The target is a DUF6908 domain-containing protein from Pedobacter.

Target sequence: MKNLDLNSTKIFSALMAGMNGRSHHKFIRESLMPLTIENMGGHFPTMWGDGLFYSLCHYYEQQGDLMQDPEMCFLVVDNRKSLSEFEKLIIVPCSYQNASLGIYEESISFMSGRTSIYLPIMHRQHISFAQIWMGNILQQGFIGIES

Starting minibinder sequence: MIKQFNHEIHKNEVNGFWLLELFDAAVDYKDPDAEPEFILSFDTEEEAKNFAATVSQEELTRIYYEALGLDLN

Modelled complex:
């Protein structure tokens, strides 16, 4: 299993901080699809320590229905004692969904809090997508806008 | 179509789980550059070994294609 690069990890950490201890938060930018982050919890042992699931979802409304474009779930292991210790924050993409295209992919599946199936080739594709997505989230101004 | 897989079993030293790595039969899985097609995790070595000893290539193929999101016809 591979984790996100340092730059993407910093961006994800900023999204986590925006939750302000809540399990769910929606980021809003004018004219853009809302971005939702959720701490889904759990207790998942990994090679880095115990992890929690997070979901990150861009969605739009179509005929009154909320449509994911995209949604990803991440396994997050946070061993930091100081928030600036980004090397101790491990973020691993596990799934991808795009509702408008009818796509659902799990590169890492869990059963009873343990990895049951791991698909290395698909996982590298999920890593690449997540890193691009984090860059887009930053460029679009979802982070650091408080008023 | 039924794929043929070779396997190796390794312990994950960090969390103690046992990994069954499944390689395409055409790949020399002892090559350090070889990559498994998929990996299954078990609580114990015995569970991993028993699964590997009893599972058919047809069932491994089904697990693999279902994990990829593909139908097996």
């Amino acid at each position: 299993m591979k984790n996100l690069d340092l730059n993407s990890t910093k961006i994800f950490s900023a999204l986590m901080a925006g939750m302000n201890g809540r399990s769910h938060h929606k980021f809003i930018r004018e004219s853009l699809m809302p971005l939702t982050i959720e701490n889904m919890g759990g207790h998942f042992p990994t090679m880095w320590g115990d992890g929690l699931f997070y979901s990150l979802c861009h969605y739009y409304e179509q005929q009154g229905d909320l449509m994911q474009d995209p949604e990803m779930c991440f396994l997050v292991v946070d061993n930091r004692k100081s928030l600036s210790e980004f090397e101790k924050l491990i973020i691993v993409p596990c799934s991808y969904q795009n509702a408008s295209l009818g796509i659902y992919e799990e590169s890492i599946s869990f059963m009873s809090g343990r990895t049951s199936i791991y698909l290395p080739i698909m996982h590298r594709q999920h890593i690449s997508f997540a890193q691009i997505w984090m860059g887009n989230i930053l460029q679009q101004g979802f982070i650091g806008i408080e008023s | 179509m039924i794929k043929q897989f070779n396997h190796e079993i390794h312990k994950n030293e960090v969390n103690g789980f046992w990994l069954l790595e499944l390689f395409d039969a055409a790949v020399d899985y002892k090559d350090p550059d070889a990559e498994p097609e998929f990996i299954l995790s078990f609580d114990t070595e015995e569970e991993a070994k028993n699964f590997a000893a009893t599972v058919s290539q047809e069932e491994l193929t089904r697990i693999y294609y279902e994990a990829l999101g593909l139908d097996l016809n």

All structures, and all verdicts on whether binding rises, falls or holds, are computed rather than measured.

## Candidate 1

Our model estimates that the binder mutations Phe17Met and Glu21Asp leave binding about unchanged. Loop residue Phe17 rests against target Arg114, whereas methionine finds no steady partner, and neither acid at strand position 21 engages the target. Binder Asn15 gains contact with target Met47, perhaps compensating. The starting design remains the template.

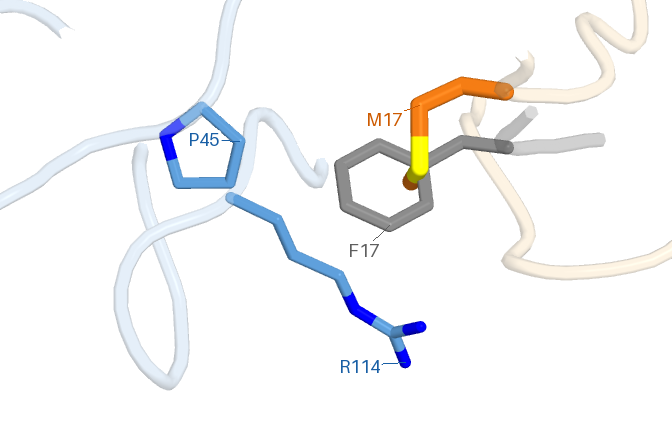
Phe17Met near target Pro45 and Arg114, with the old side chain gray, the new one orange and target residues blue. In every panel, a dashed line is a polar contact in that particular model; some don't hold up in repeat predictions, and the text doesn't count them.

## Candidate 2

The model says Phe17Ile with Phe38Leu weakens the interface. In the template, Phe38 on the binder's third strand only grazes target Tyr118, Leu119 and Pro120. The candidate cannot be placed reliably, but losing that ring may disturb the strand's support. Both mutations are dropped.

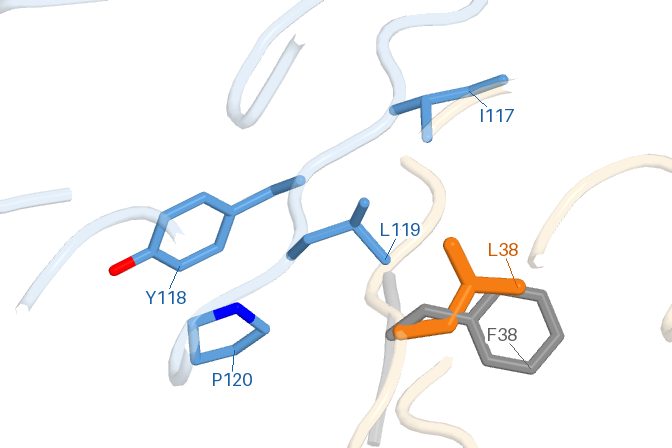
Phe38Leu beside target Ile117, Tyr118, Leu119 and Pro120.

## Candidate 3

The binder receives Phe17Asp, Ser41Gln and Ala67Ile, and predicted binding falls. Template Ser41 hydrogen-bonds to the backbone of target Thr115 and pairs with Ser116, while Ala67, in the second helix, nestles against target Ile117 and Leu119. Larger residues may crowd both sites, though the new pose is uncertain. The template stays.

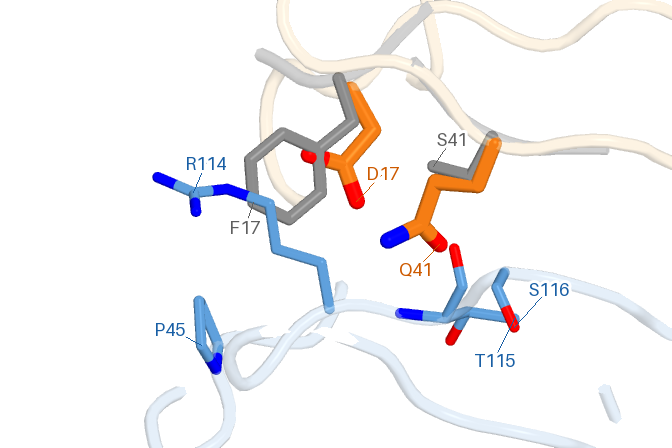
Ser41Gln and Phe17Asp, overlaid on the template's pose, near target Pro45, Arg114, Thr115 and Ser116.

## Candidate 4

Swapping in Phe17Trp and Ile63Thr is expected to give a roughly equal binder. Tryptophan trades target Arg114 for Pro45, a plausible partner for a broad ring. Helix position 63 only brushes target Ile117 with either residue. Neither mutation is kept.

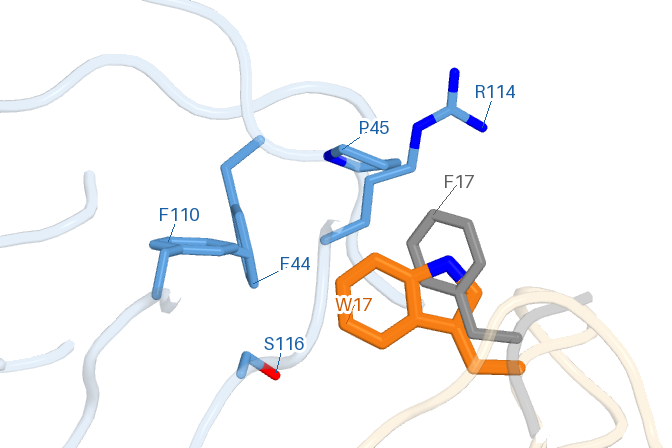
Phe17Trp among target Phe44, Pro45, Phe110, Arg114 and Ser116.

## Candidate 5

Against the template, the Ile39Val, Leu40Ser and Tyr64Asp candidate ranks lower for predicted binding. Template Ile39 meets target Tyr118 through both backbone and side chain, Leu40 covers target Ile117, and Tyr64 covers target Leu119. No dependable pose emerges, but serine and aspartate probably suit this hydrophobic patch poorly. The candidate is discarded.

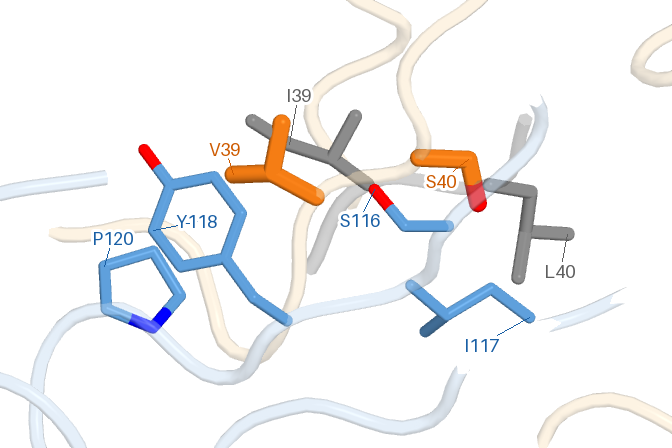
Ile39Val and Leu40Ser opposite target Ser116, Ile117, Tyr118 and Pro120.

## Candidate 6

With Pro36Tyr, Glu37Met and Ile39Leu, modelled binding suffers. Template Pro36 and Glu37 lightly touch target Pro120 where the third strand begins. Losing proline's rigidity or isoleucine's strand-favoring branch could loosen the pairing with target Tyr118, although the pose is unresolved. The template stands.

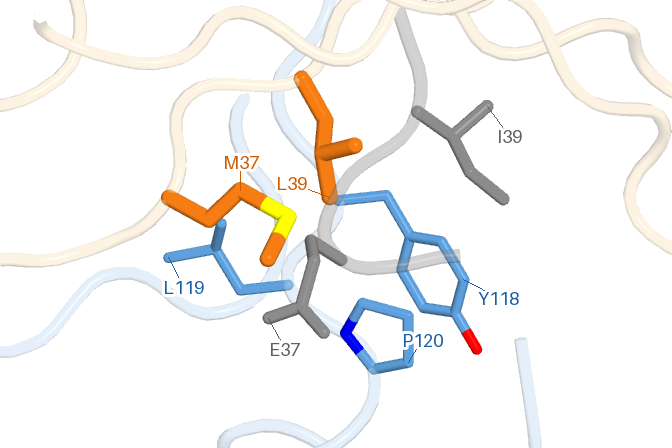
Ile39Leu and Glu37Met near target Tyr118, Leu119 and Pro120.

## Candidate 7

Our model estimates that Val14Met, Tyr64Trp and Ala67Arg diminish binding. Template Val14 leans on target Met47 from a loop, while Tyr64 and Ala67 share target Leu119. The new contacts are uncertain, but a long, charged arginine seems a poor fit for alanine's nonpolar niche. All are dropped.

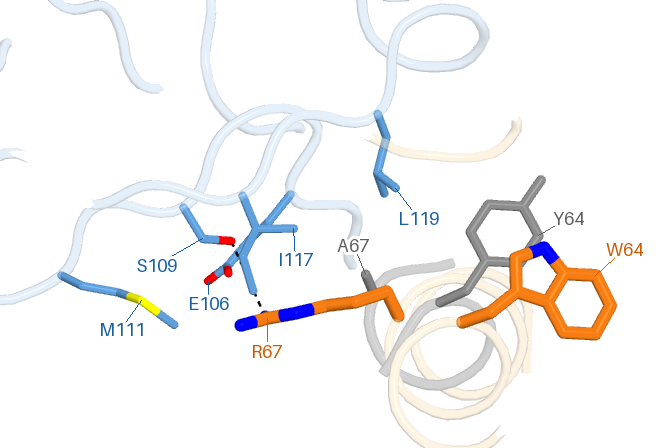
Ala67Arg and Tyr64Trp near target Glu106, Ser109, Met111, Ile117 and Leu119.

## Candidate 8

The model says Glu37Gly with Phe38Lys greatly weakens the interface, and it offers no reliable pose. Both original residues merely skim target Tyr118 to Pro120, so direct contacts explain little. Flexible glycine and the loss of an aromatic ring may destabilize the binder's strand. The template is retained.

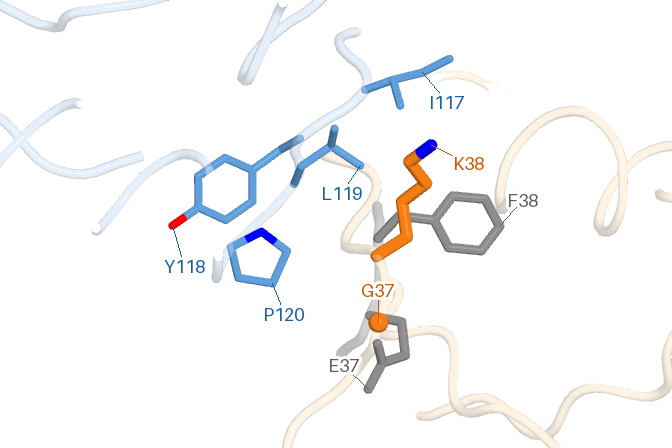
Phe38Lys and Glu37Gly beside target Ile117, Tyr118, Leu119 and Pro120.

## Candidate 9

The binder takes Leu40Glu and Ile63Phe, and predicted binding drops sharply. Both template residues face target Ile117, Leu40 closely and Ile63 marginally. With the pose in doubt, burying a charge against this hydrocarbon side chain is one plausible cause, and crowding by phenylalanine another. Neither is adopted.

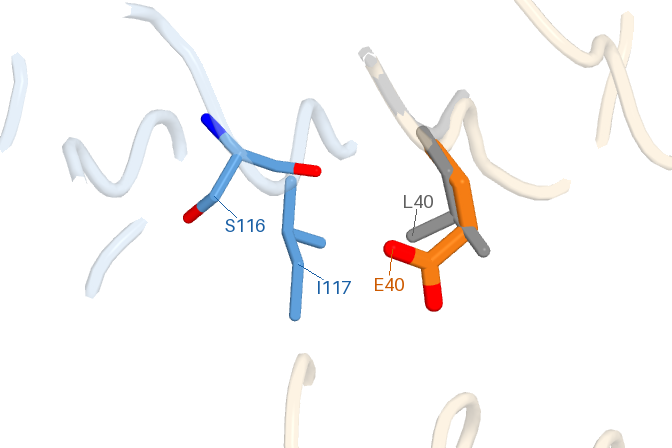
Leu40Glu, overlaid on the template's pose, beside target Ser116 and Ile117.

## Candidate 10

Swapping in Glu35Gln and Ser41Asn is expected to leave a weaker binder, with no trustworthy placement. Template loop residue Glu35 lies against target Pro120 and forms a salt bridge with target Arg124, which neutral glutamine cannot reproduce. Asparagine may also disrupt the hydrogen bonding at target Thr115 and Ser116. The template stays.

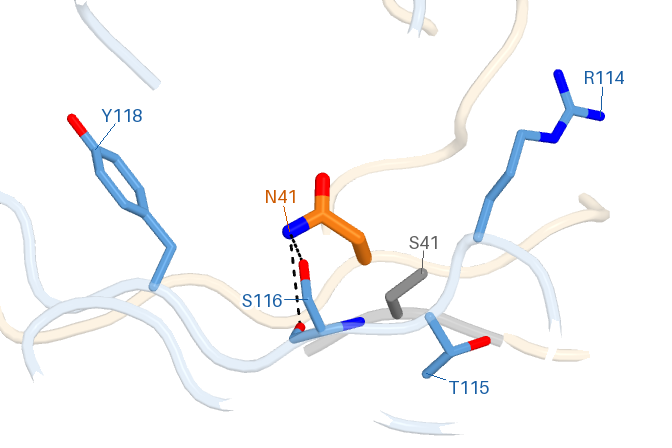
Ser41Asn near target Arg114, Thr115, Ser116 and Tyr118.

## Candidate 11

Compared with the template, the Asn12Asp and Glu35Ala candidate ranks lower for predicted binding. Template loop residue Asn12 has no steady target contact, so losing the salt bridge to target Arg124 is the likelier cause, though the pose is unclear. Both mutations are discarded.

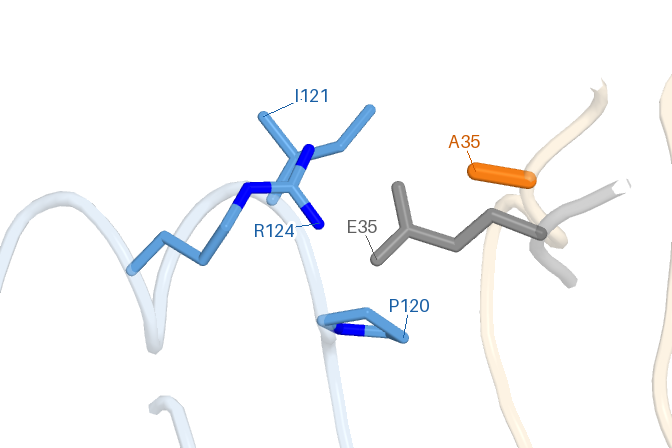
Glu35Ala near target Pro120, Ile121 and Arg124.

## Candidate 12

With Glu35Gln and Ile39Met, computed binding declines and the placement is again uncertain. The charge facing target Arg124 disappears, and flexible methionine replaces the branched residue against target Tyr118. Either could be responsible. The template holds.

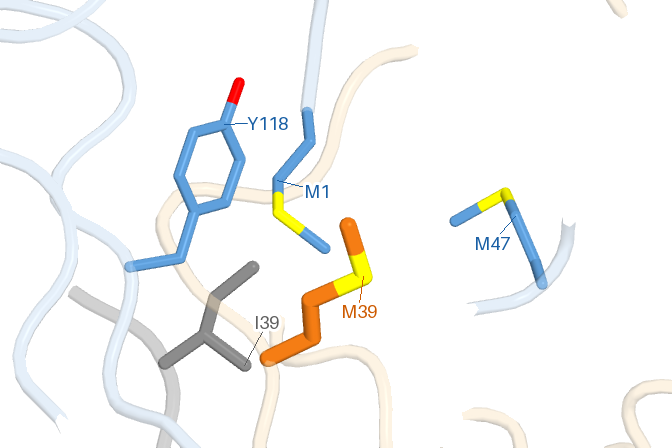
Ile39Met near target Met1, Met47 and Tyr118.

## Candidate 13

Our model estimates that Phe17Tyr, Leu40Met and Asp43Glu make little difference to binding. Methionine still covers target Ile117, and glutamate keeps loop position 43's salt bridge to target Arg114, which tyrosine only grazes. Binder Ile39 also reaches target Pro120. Preserving hydrophobicity and charge apparently suffices, but the template is not replaced.

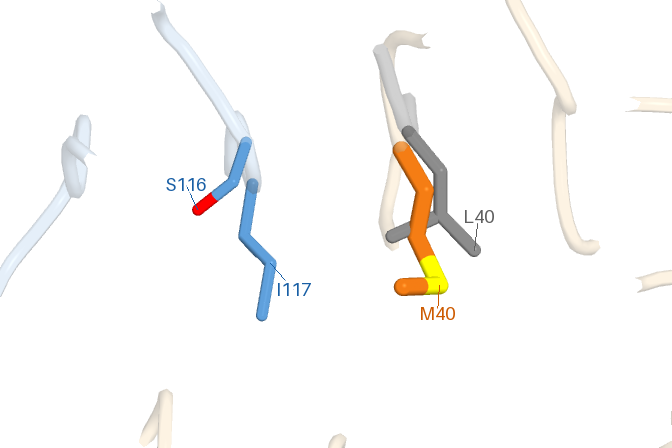
Leu40Met beside target Ser116 and Ile117.

## Candidate 14

The model says Gly16Asp, Glu21Asp and Ala25Gly greatly strengthen the interface. None of these positions steadily contacts the target, before or after. Nearby, binder Asn12 and Asn15 gain hydrogen bonds to the backbones of target Met47 and Thr46, respectively, and Phe17 gains target Thr46, while Val14 leaves target Met47.

The mutations may reshape the binder's loop so that it meets the target's loop better, though none can be credited individually. This candidate becomes the template.

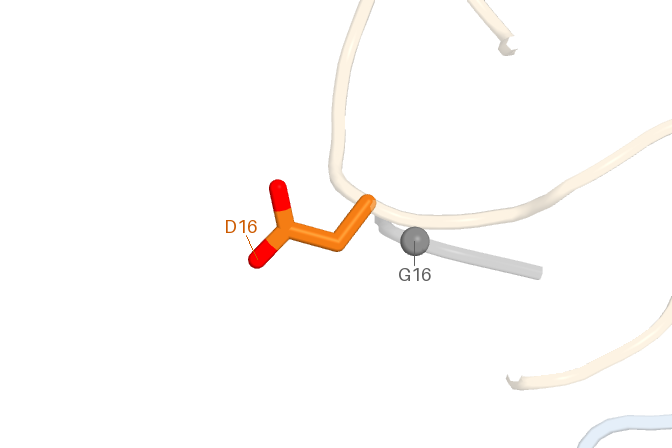
Gly16Asp, with no target residue close enough to be drawn.

## Candidate 15

The binder is changed by Asn15Val, Ile39Val and Asp43Lys, and predicted binding is impaired. Val15 touches target Thr46 and Met47 but lacks asparagine's hydrogen bond, while Val39 keeps its contacts with target Tyr118. Lys43 replaces the salt bridge to target Arg114 with a like charge. Binder Phe17 and Ser41 also lose target Met47. The lost polar pairings probably matter, and the template stays.

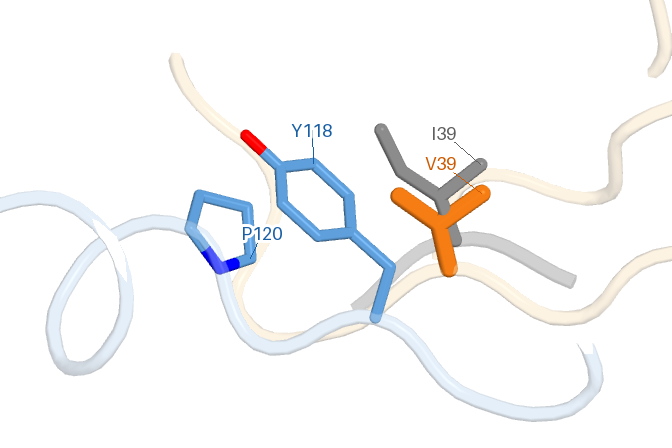
Ile39Val beside target Tyr118 and Pro120.

## Candidate 16

Swapping in Asp43His and Ala67Phe is expected to leave a much weaker binder. Histidine removes the negative charge facing target Arg114, and phenylalanine may be too bulky for alanine's place against target Leu119. No credible pose is available to check either idea. Both are dropped.

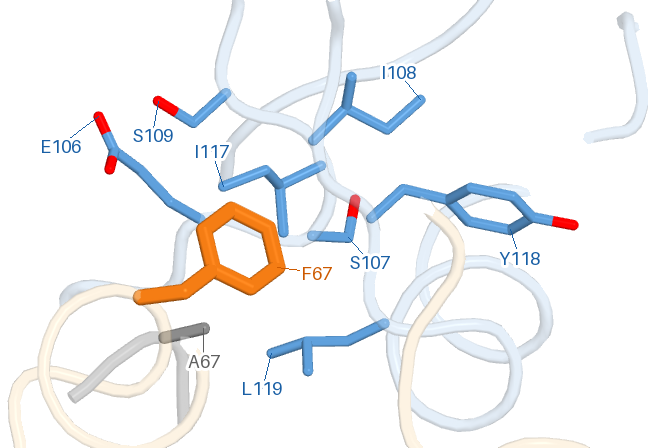
Ala67Phe near target Glu106 to Ser109 and Ile117 to Leu119.

## Candidate 17

Against the template, the Phe17Met and Glu37Leu candidate ranks higher for predicted binding. Methionine keeps target Pro45 and Thr46 but gives up Met47 and Arg114. Leucine, like glutamate, skims target Leu119 and Pro120, and it adds a faint touch on Tyr118. These contacts do not clearly explain the gain, though leucine may suit the nonpolar surroundings. This becomes the template.

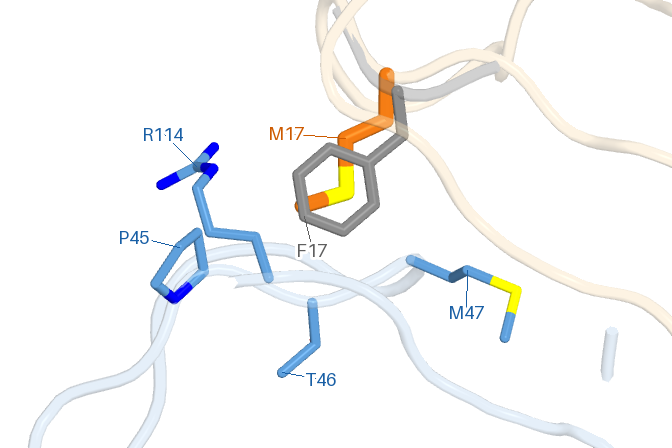
Phe17Met near target Pro45, Thr46, Met47 and Arg114.

## Candidate 18

With Asn12Leu, Met17Phe and Leu68Trp, modelled binding is essentially unaffected. Leu12 exchanges a hydrogen bond to target Met47 for nonpolar contact, and Phe17 regains target Met47 and Arg114. From the helix, Trp68 extends beyond target Leu119 to Ile121 and Met122. Binder Val14 gains target Met47, while Asn15 touches target Pro45 and hydrogen-bonds to target Asp50. More contact brings no predicted advantage here, so the template stays.

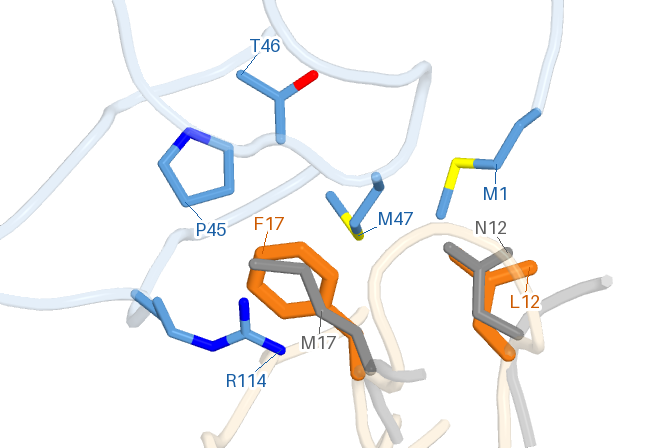
Met17Phe and Asn12Leu near target Met1, Pro45, Thr46, Met47 and Arg114.

## Candidate 19

Our model estimates that Leu19Met, Ile39Ala and Leu40Val greatly diminish binding. Strand position 19 loses target Met47, Ala39 keeps target Tyr118 but loses Pro120, and Val40 only brushes target Ile117. Binder Asn12, Met17 and Ser41 also lose ties to the target's loop, despite new contacts there from Val14 and Asn15. The shorter side chains probably leave the interface underfilled. The candidate is discarded.

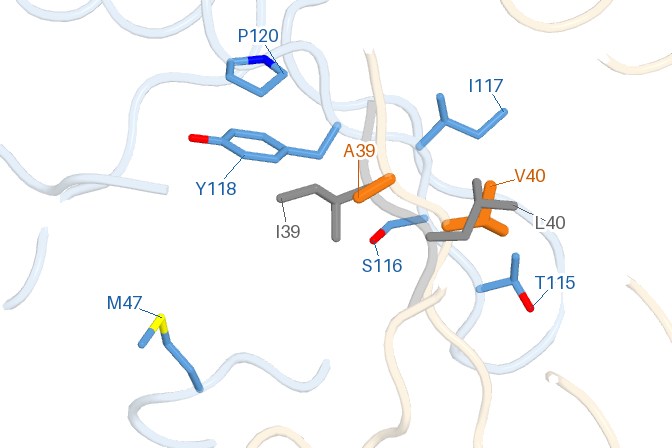
Ile39Ala and Leu40Val near target Met47, Thr115 to Tyr118 and Pro120.

## What the target wants

The best design is candidate 17, carrying Gly16Asp, Phe17Met, Glu21Asp, Ala25Gly and Glu37Leu. Its interface is confidently modelled, and its predicted binding is far better than the starting design's.

Final sequence: MIKQFNHEIHKNEVNDMWLLDLFDGAVDYKDPDAEPLFILSFDTEEEAKNFAATVSQEELTRIYYEALGLDLN

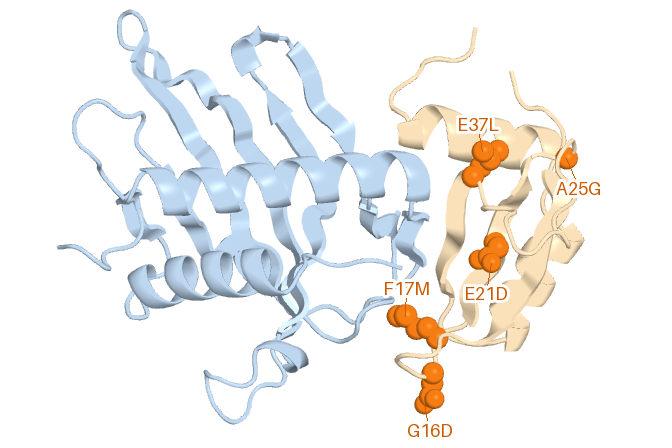
The final complex, with the target pale blue, the binder pale orange and side chains that differ from the start as orange spheres.

The predictions favor a binder strand paired with target Ser116 and Tyr118, with branched Ile39 against target Tyr118 and Pro120, leucine or methionine at 40 over target Ile117, and small, polar Ser41. Binder Tyr64, a small Ala67 and a hydrophobic residue at 68 cover target Leu119.

They also favor a binder loop fitted to target Pro45 to Trp48. Asn12 and Asn15 hydrogen-bond to the target's backbone, while Val14, Met17 and neighboring strand residue Leu19 supply nonpolar contact. Position 17 also tolerates aromatic rings.

An acid at binder position 35 suits target Arg124. An acid at 43 also appears preferable, although its salt bridge to target Arg114 is not a steady feature of the final model.

Because mutations always came in groups, individual effects remain inferences. On that basis, the predictions argue against removing those acids, replacing Phe38 or Ile39, putting short or polar residues at 40, and enlarging Ser41 or Ala67.